# Redesigning a nanobody against a DUF5318 domain-containing protein

The target, a DUF5318 domain-containing protein from Actinomycetes: MRTQRGLVDYALQRRALLAEVRSGRAGIDDVCDASPYLLRAAKFHGVATDVVCPMCRKEPLTHVYWVYGDEIKHMAGSARVPDELEAMAGTFGEFSVYQVEVCRTCSWNHLVAAFVMGKKGEAAPRRRRAVK

The starting nanobody: DVQLVESGGGLVQPGGSLRLSCAASGFTFSFYFMGWFRQAPGKEREFIGAIAYDGGTTWYAYSEKGRFTISRDNSKNTLYLQMNSLRPEDTAVYYCAAGRPISEDGINPKYWGQGTLVTVSS

Predicted structure:
């Protein structure tokens, strides 16, 4: 998406969690625990991918984009497809987007990326959203 | 077994500040989003805010904007809540939670602490 800023990539955390499962330090039920709400969002607002689920290895993953932020008011906590995100980015001030992968079959789920979209304010958006 | 143990609660004057801690054990802390919730007497548990795996992203409920700050220290397996400008209506039992990052509240809680009482009164 052309207007995203402040990208945080969760690939290393994903790899580490999968290693914990393969070693037996984490159980399958600990990571294949997508909520009914996420599974519904994947069904109705999900974006198909060609990436195979790392747990069941039989099904492609679905991506869900959650949006949060004061500038989007009642839309906070909803799932959006990329075309809607681009439309929102042209309309609203800054909001956070969380890109989540989910397997609709085995309920594996993990954060893929987090980023900011929307019209810039006077202050840099990363400083308003980061805690470090 | 998984444990989340809150501490730092107590009696504080209106306008004061308090820092809560949540010590985590029994799971790999850095793989979970962490969040804070609270429950005042006779009310439903309400979401305060949450923080992503590495502390890079935080988000808060509308009502707590600007007064509360969430942080985490993955080297100590500890979550923090800094509360400033406290008011009597902030009196509640405060709970930490560990979860995966997907719901209208910003996390899907899987584990809960026992809670720590905060009383804001003169």
């Amino acid at each position: 998406m052309r207007t995203q800023r402040g990208l945080v990539d969760y690939a290393l955390q994903r790899r580490a969690l999968l290693a914990e499962v393969r070693s037996g330090r984490a159980g399958i039920d600990d990571v294949c625990d997508a909520s009914p709400y996420l599974l519904r969002a994947a069904k109705f607002h999900g974006v198909a991918t060609d990436v195979v689920c790392p747990m069941c290895r039989k099904e492609p993953l679905t991506h869900v984009y959650w949006v949060y932020g004061d500038e989007i008011k009642h839309m906070a906590g909803s799932a959006r497809v990329p075309d809607e995100l681009e439309a929102m980015a042209g309309t609203f001030g800054e909001f956070s987007v969380y890109q989540v992968e989910v397997c609709r079959t085995c309920s594996w789920n993990h954060l893929v990326a987090a980023f900011v979209m929307g019209k810039k304010g006077e202050a840099a958006p990363r400083r308003r959203r980061a805690v470090k | 077994d998984v444990q989340l143990v809150e501490s730092g609660g107590g009696l504080v004057q209106p306008g004061g500040s308090l820092r809560l801690s949540c010590a985590a054990s029994g799971f790999t802390f850095s793989f979970y989003f962490m969040g804070w919730f609270r429950q005042a007497p006779g009310k439903e548990r309400e979401f305060i805010g949450a923080i992503a795996y590495d502390g890079g992203t935080t988000w808060y409920a509308y009502s707590e904007k600007g007064r509360f700050t969430i942080s985490r220290d993955n080297s100590k397996n500890t979550l923090y809540l800094q509360m400033n400008s406290l008011r009597p209506e902030d009196t509640a039992v405060y709970y930490c939670a560990a979860g995966r990052p997907i719901s209208e509240d910003g996390i899907n809680p899987k584990y809960w602490g026992q809670g720590t009482l905060v009383t804001v009164s003169s």

Numbering runs sequentially along each chain, not by an antibody scheme. In the starting complex, CDR1 lay against the target's helical A16, L17 and E20, while CDR2 covered target Y10, Q13, Y98, H110 and L111. CDR3 reached from the target's acidic D30 and D33 to its aromatic Y37, W66 and Y68.

All structures, and the effect of every change, were computed rather than measured. Each candidate was compared with its parent, the best design up to that point, and only improvements were carried forward.

## 1. K110T

Predicted affinity after K110T stood below that of the parent. The lysine had formed salt bridges with target D30 and D33 and hydrogen-bonded to the D30 backbone. The candidate could not be placed reliably, but a short, neutral threonine presumably could not serve this acidic patch.

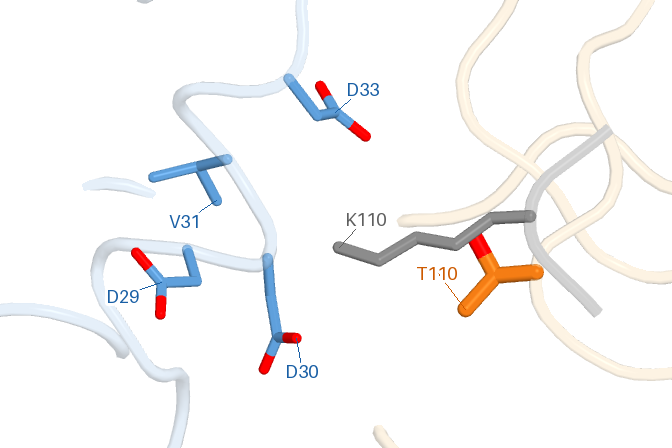
K110T near target D29, D30, V31 and D33, with the old side chain gray, the new one orange and target residues blue. These views use one predicted model apiece and draw its polar contacts as dashes; the description keeps to bonds found in a majority of the models.

## 2. D54S

On this prediction, D54S made binding no different. The aspartate had only grazed target Y10 and Q13, and serine just brushed Y10. The binder shifted and its R100 gained hydrogen bonds to the backbone of target D30 and V31, without net benefit.

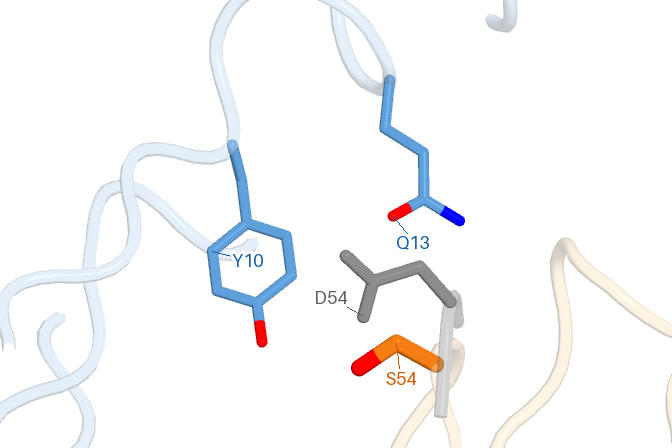
D54S beside target Y10 and Q13.

## 3. D54K

With D54K introduced, computed affinity held steady. Lysine rested against target Q13, and in the shifted pose binder R100 reached the target D30 backbone. Since acidic, neutral and basic residues fared alike, charge here seemed to matter little in this parent.

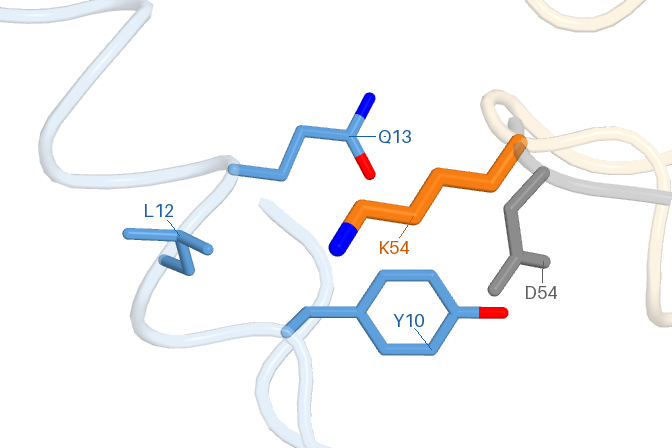
D54K with target Y10, L12 and Q13.

## 4. S103D/E104R

S103D/E104R appeared to enhance modelled binding, and this candidate became the parent. Aspartate kept the serine's backbone hydrogen bond to target Y68, added a hydrogen bond to target S35 and leaned on W66. Arginine lay against target Y37 as glutamate had. The new contacts were at position 103, but neither change was tested alone, so the credit belongs to the pair.

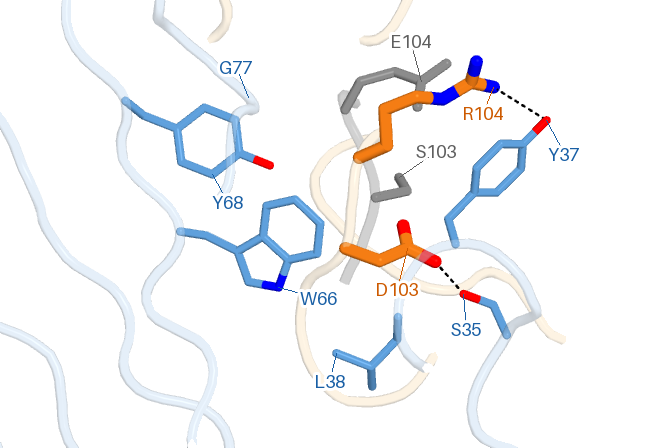
S103D/E104R among target S35, Y37, W66 and Y68.

## 5. R100L

The R100L change seemed to hurt predicted binding. Arginine had made a salt bridge with target D33 and hydrogen bonds to the backbone of target D30, V31 and N109. No trustworthy pose emerged for leucine, whose hydrocarbon side chain can supply none of those bonds.

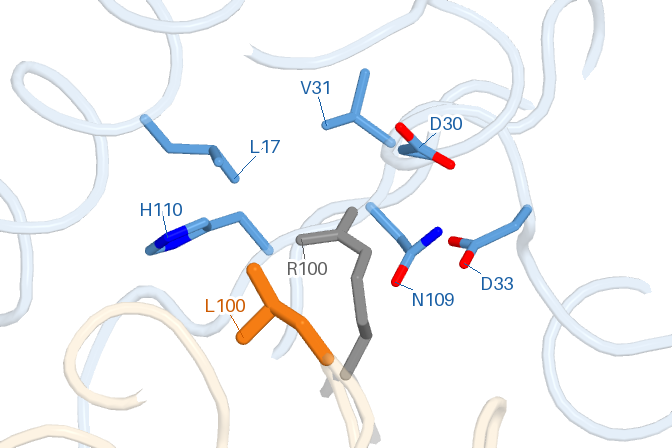
R100L laid onto the parent's pose, near target D30, V31, D33 and N109.

## 6. A52W/D103I

Expected affinity after A52W/D103I stood far below the parent's. Alanine had sat against target Y10, and aspartate had engaged target S35, W66 and Y68. Tryptophan may have been too bulky, and isoleucine removed a polar group, but with both changed and no dependable pose, the cause remained open.

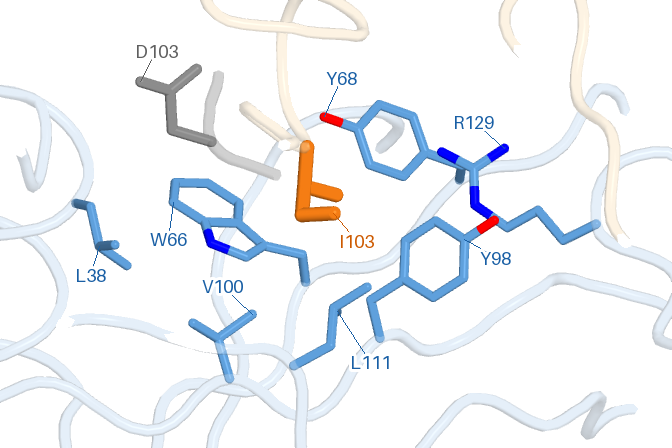
D103I with target L38, W66, Y68 and Y98.

## 7. I102A

I102A was predicted to leave binding about the same. Isoleucine had nestled against target W66, Y68 and Y98, with a backbone hydrogen bond to W66, whereas alanine scarcely reached target V100. Contacts with target Y10, Q13 and L17 were lost elsewhere too. The contacts did not explain why this cost so little.

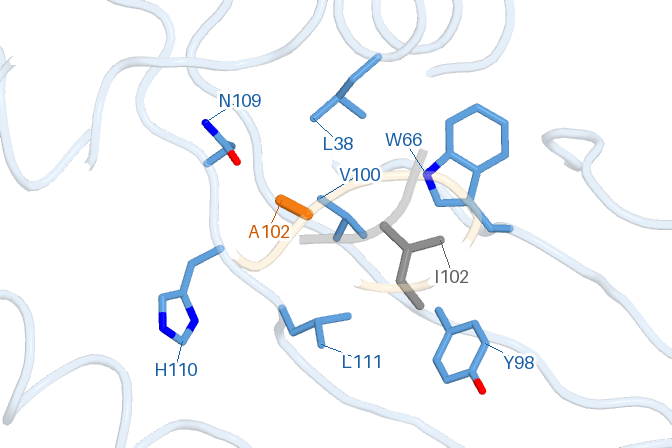
I102A facing target W66, Y98 and V100.

## 8. R100W

With R100W introduced, modelled affinity fell, and the binder's placement became uncertain. Tryptophan offers bulk and a ring NH but no positive charge. As with leucine, the likely cost was arginine's polar network with target D33 and the nearby backbone.

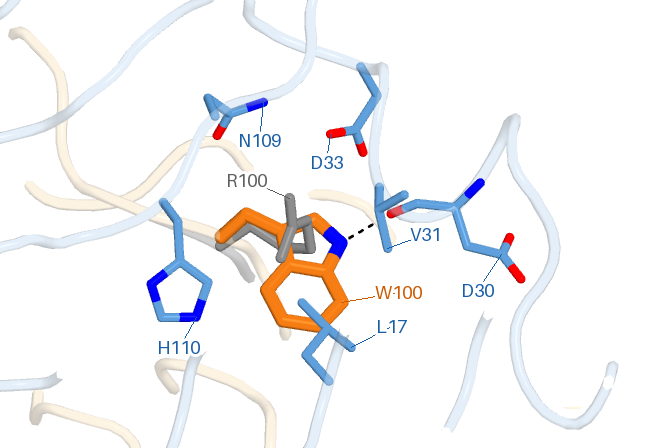
R100W near target D30, V31, D33 and N109.

## 9. I102W

I102W appeared to enhance predicted binding greatly and was carried forward. Like isoleucine, tryptophan touched target W66 and Y98, but it also reached L38 and V100, and its backbone hydrogen bond went to target S35 rather than W66. The binder shifted, so that its S30 and F31 engaged target Q13 and its D54 traded a hydrogen bond with Q13 for one with target Y10. Binder A52 left Y10, and binder D103 lost its bond to S35.

Given that alanine had matched isoleucine, this hydrophobic patch probably needed something as broad as an indole to pay off.

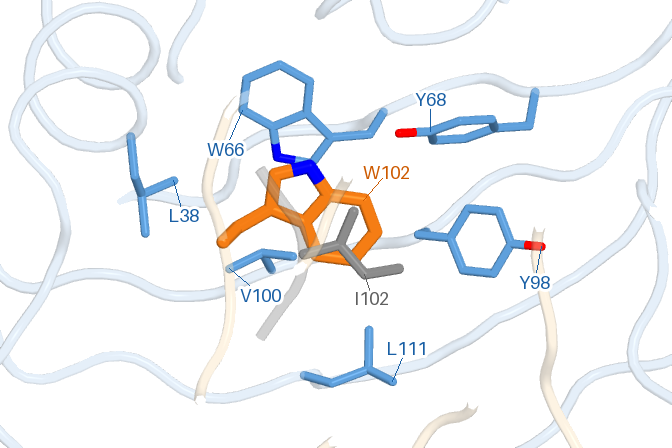
I102W among target L38, W66, Y68, Y98 and V100.

## 10. T57L

The T57L change seemed to hurt computed binding badly. Leucine kept threonine's contact with target Y98 and added A114, but gave up the hydrogen bond to target Y10. Binder D54 also stopped packing against Y10. Extra hydrophobic surface apparently could not replace a well-placed hydroxyl.

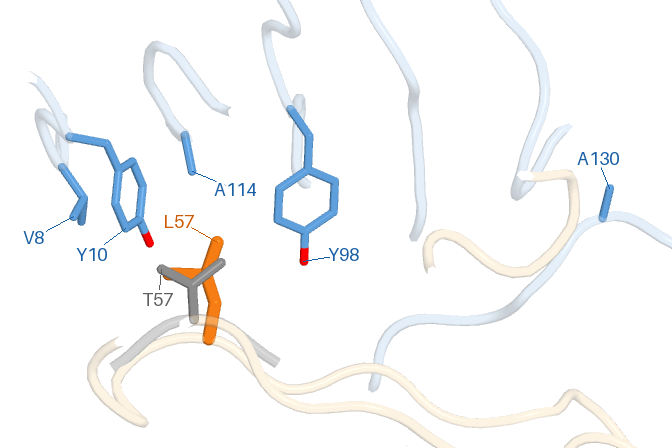
T57L beside target Y10, Y98 and A114.

## 11. Y53S

Predicted affinity after Y53S stood far below that of the parent. Tyrosine had fitted against target Y10, Q13, H110 and L111 and hydrogen-bonded to H110, while serine only skimmed Y10 and Q13. Binder D54 and T57 also lost their hydrogen bonds to target Y10, suggesting that the ring supported its neighbours. Gains elsewhere did not compensate.

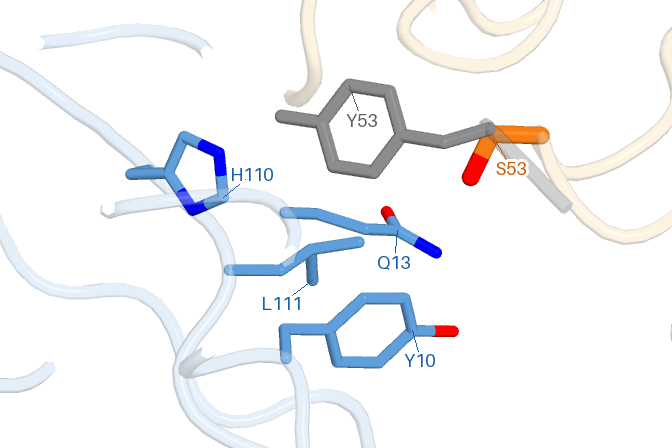
Y53S with target Y10, Q13, H110 and L111.

## 12. D103K

On this prediction, D103K made binding much weaker. Aspartate had rested on target S35, but lysine made only glancing contact with target Y37. The binder moved, gaining a salt bridge from its K65 to target D70 while losing contacts with target Q13 and E20. A long cation next to binder R104 may have unsettled the loop.

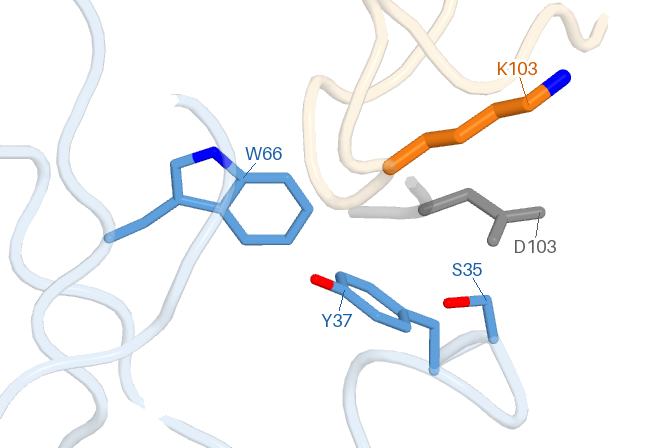
D103K near target S35, Y37 and W66.

## 13. G56L

With G56L introduced, computed affinity rose, and the candidate became the parent. Glycine had hardly reached target A130, whereas leucine settled against target V8. It probably added hydrophobic contact at the edge of the site without disturbing the rest.

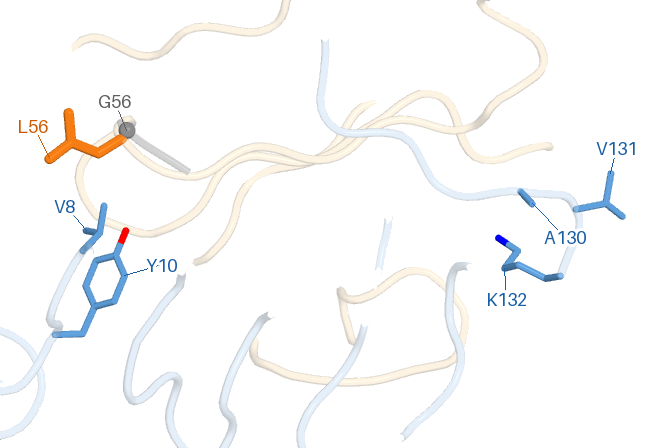
G56L beside target V8, Y10 and A130.

## 14. P101N/W102I

P101N/W102I appeared to impair modelled binding severely. Proline had lain against target N109 and H110; asparagine hydrogen-bonded to N109 and touched V100 and H110. Isoleucine lost tryptophan's reach to target S35, L38 and V100. As the pose moved, binder L56 left target V8 and binder Y53 lost its bond to target H110. Candidate 9 makes the loss of tryptophan a likely contributor, but the proline's share was not isolated.

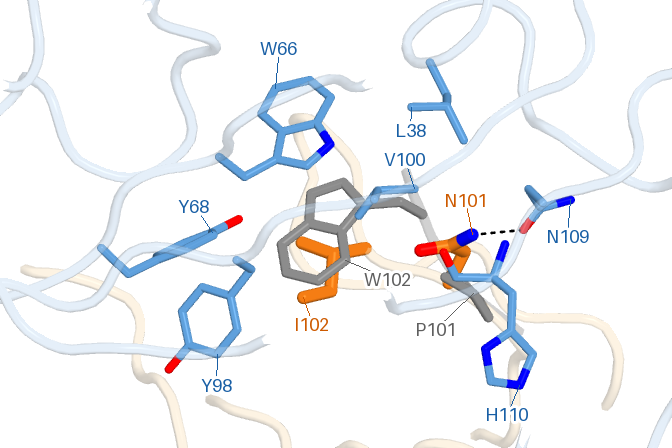
P101N/W102I among target L38, W66, V100, N109 and H110.

## 15. R100N

The R100N change seemed to hurt predicted binding greatly. Asparagine hydrogen-bonded to target D33 and N109, but lacked arginine's salt bridge and its bonds to the target D30 and V31 backbone. Together with leucine and tryptophan, this suggested that the position needed length and positive charge, beyond mere polarity or bulk.

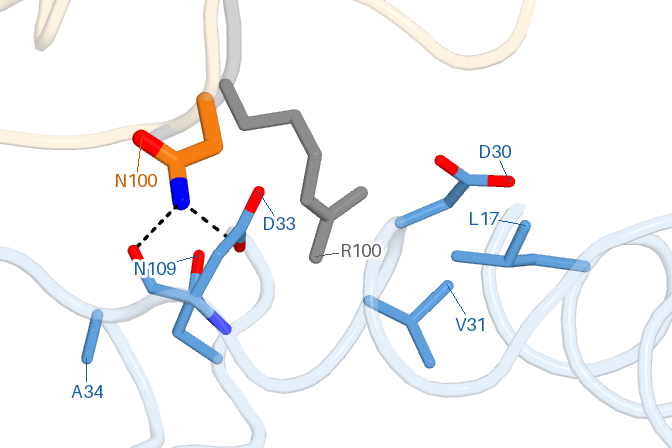
R100N near target D30, V31, D33 and N109.

## 16. Y53W

Expected affinity after Y53W stood far below the parent's. Of tyrosine's packing and its hydrogen bonds to target H110 and the L111 backbone, only a faint contact with L111 remained. The binder shifted and loosened its hold on target Y10, Q13 and A16, as though the larger ring did not fit.

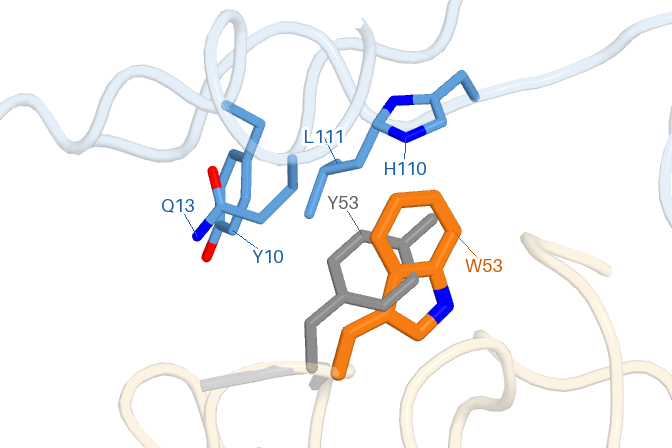
Y53W facing target Y10, Q13, H110 and L111.

## 17. Y53F

Y53F was predicted to make binding much weaker. Phenylalanine touched the same target residues as tyrosine, but could not hydrogen-bond to target H110 or the L111 backbone. Binder S30 and D54 also lost their bonds to target Q13 and Y10, respectively. Since only the hydroxyl was removed, its bonds probably helped hold this region in register.

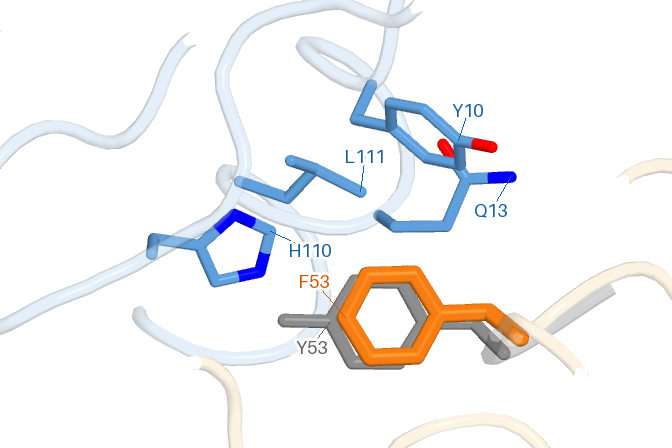
Y53F among target Y10, Q13, H110 and L111.

## The resulting design and what the target wants

The best design was candidate 13, carrying G56L/I102W/S103D/E104R, with a confidently modelled interface and far better predicted binding than the start.

Its sequence: DVQLVESGGGLVQPGGSLRLSCAASGFTFSFYFMGWFRQAPGKEREFIGAIAYDGLTTWYAYSEKGRFTISRDNSKNTLYLQMNSLRPEDTAVYYCAAGRPWDRDGINPKYWGQGTLVTVSS

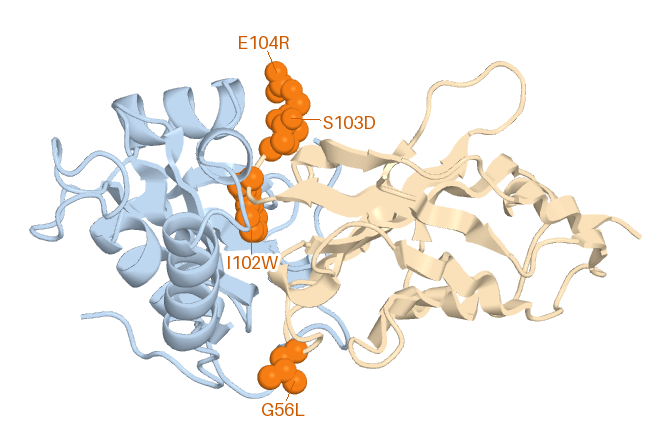
The final complex, with the target pale blue, the binder pale orange and side chains that differ from the start as orange spheres.

In CDR3, the predictions favor long, positive side chains, binder R100 and K110, facing the acidic patch around target D33. They also favor tryptophan at binder position 102, spread over target L38, W66, Y68, Y98 and V100, with D103 and R104 kept as a pair beside it.

In CDR2, they favor tyrosine at binder position 53 for both its ring and its hydroxyl, threonine at 57 to bond with target Y10, and leucine at 56 against target V8. Position 54 was tolerant, though it was tested only before it bonded to Y10. Binder F31 on the target helix and the framework contacts with target R126 to R129 also belonged to the modelled interface, but were never varied.

The predictions argue against removing the charge at binder positions 100 or 110, putting lysine at 103, enlarging or shrinking Y53, or trading the hydroxyl at 53 or 57 for a purely hydrophobic side chain.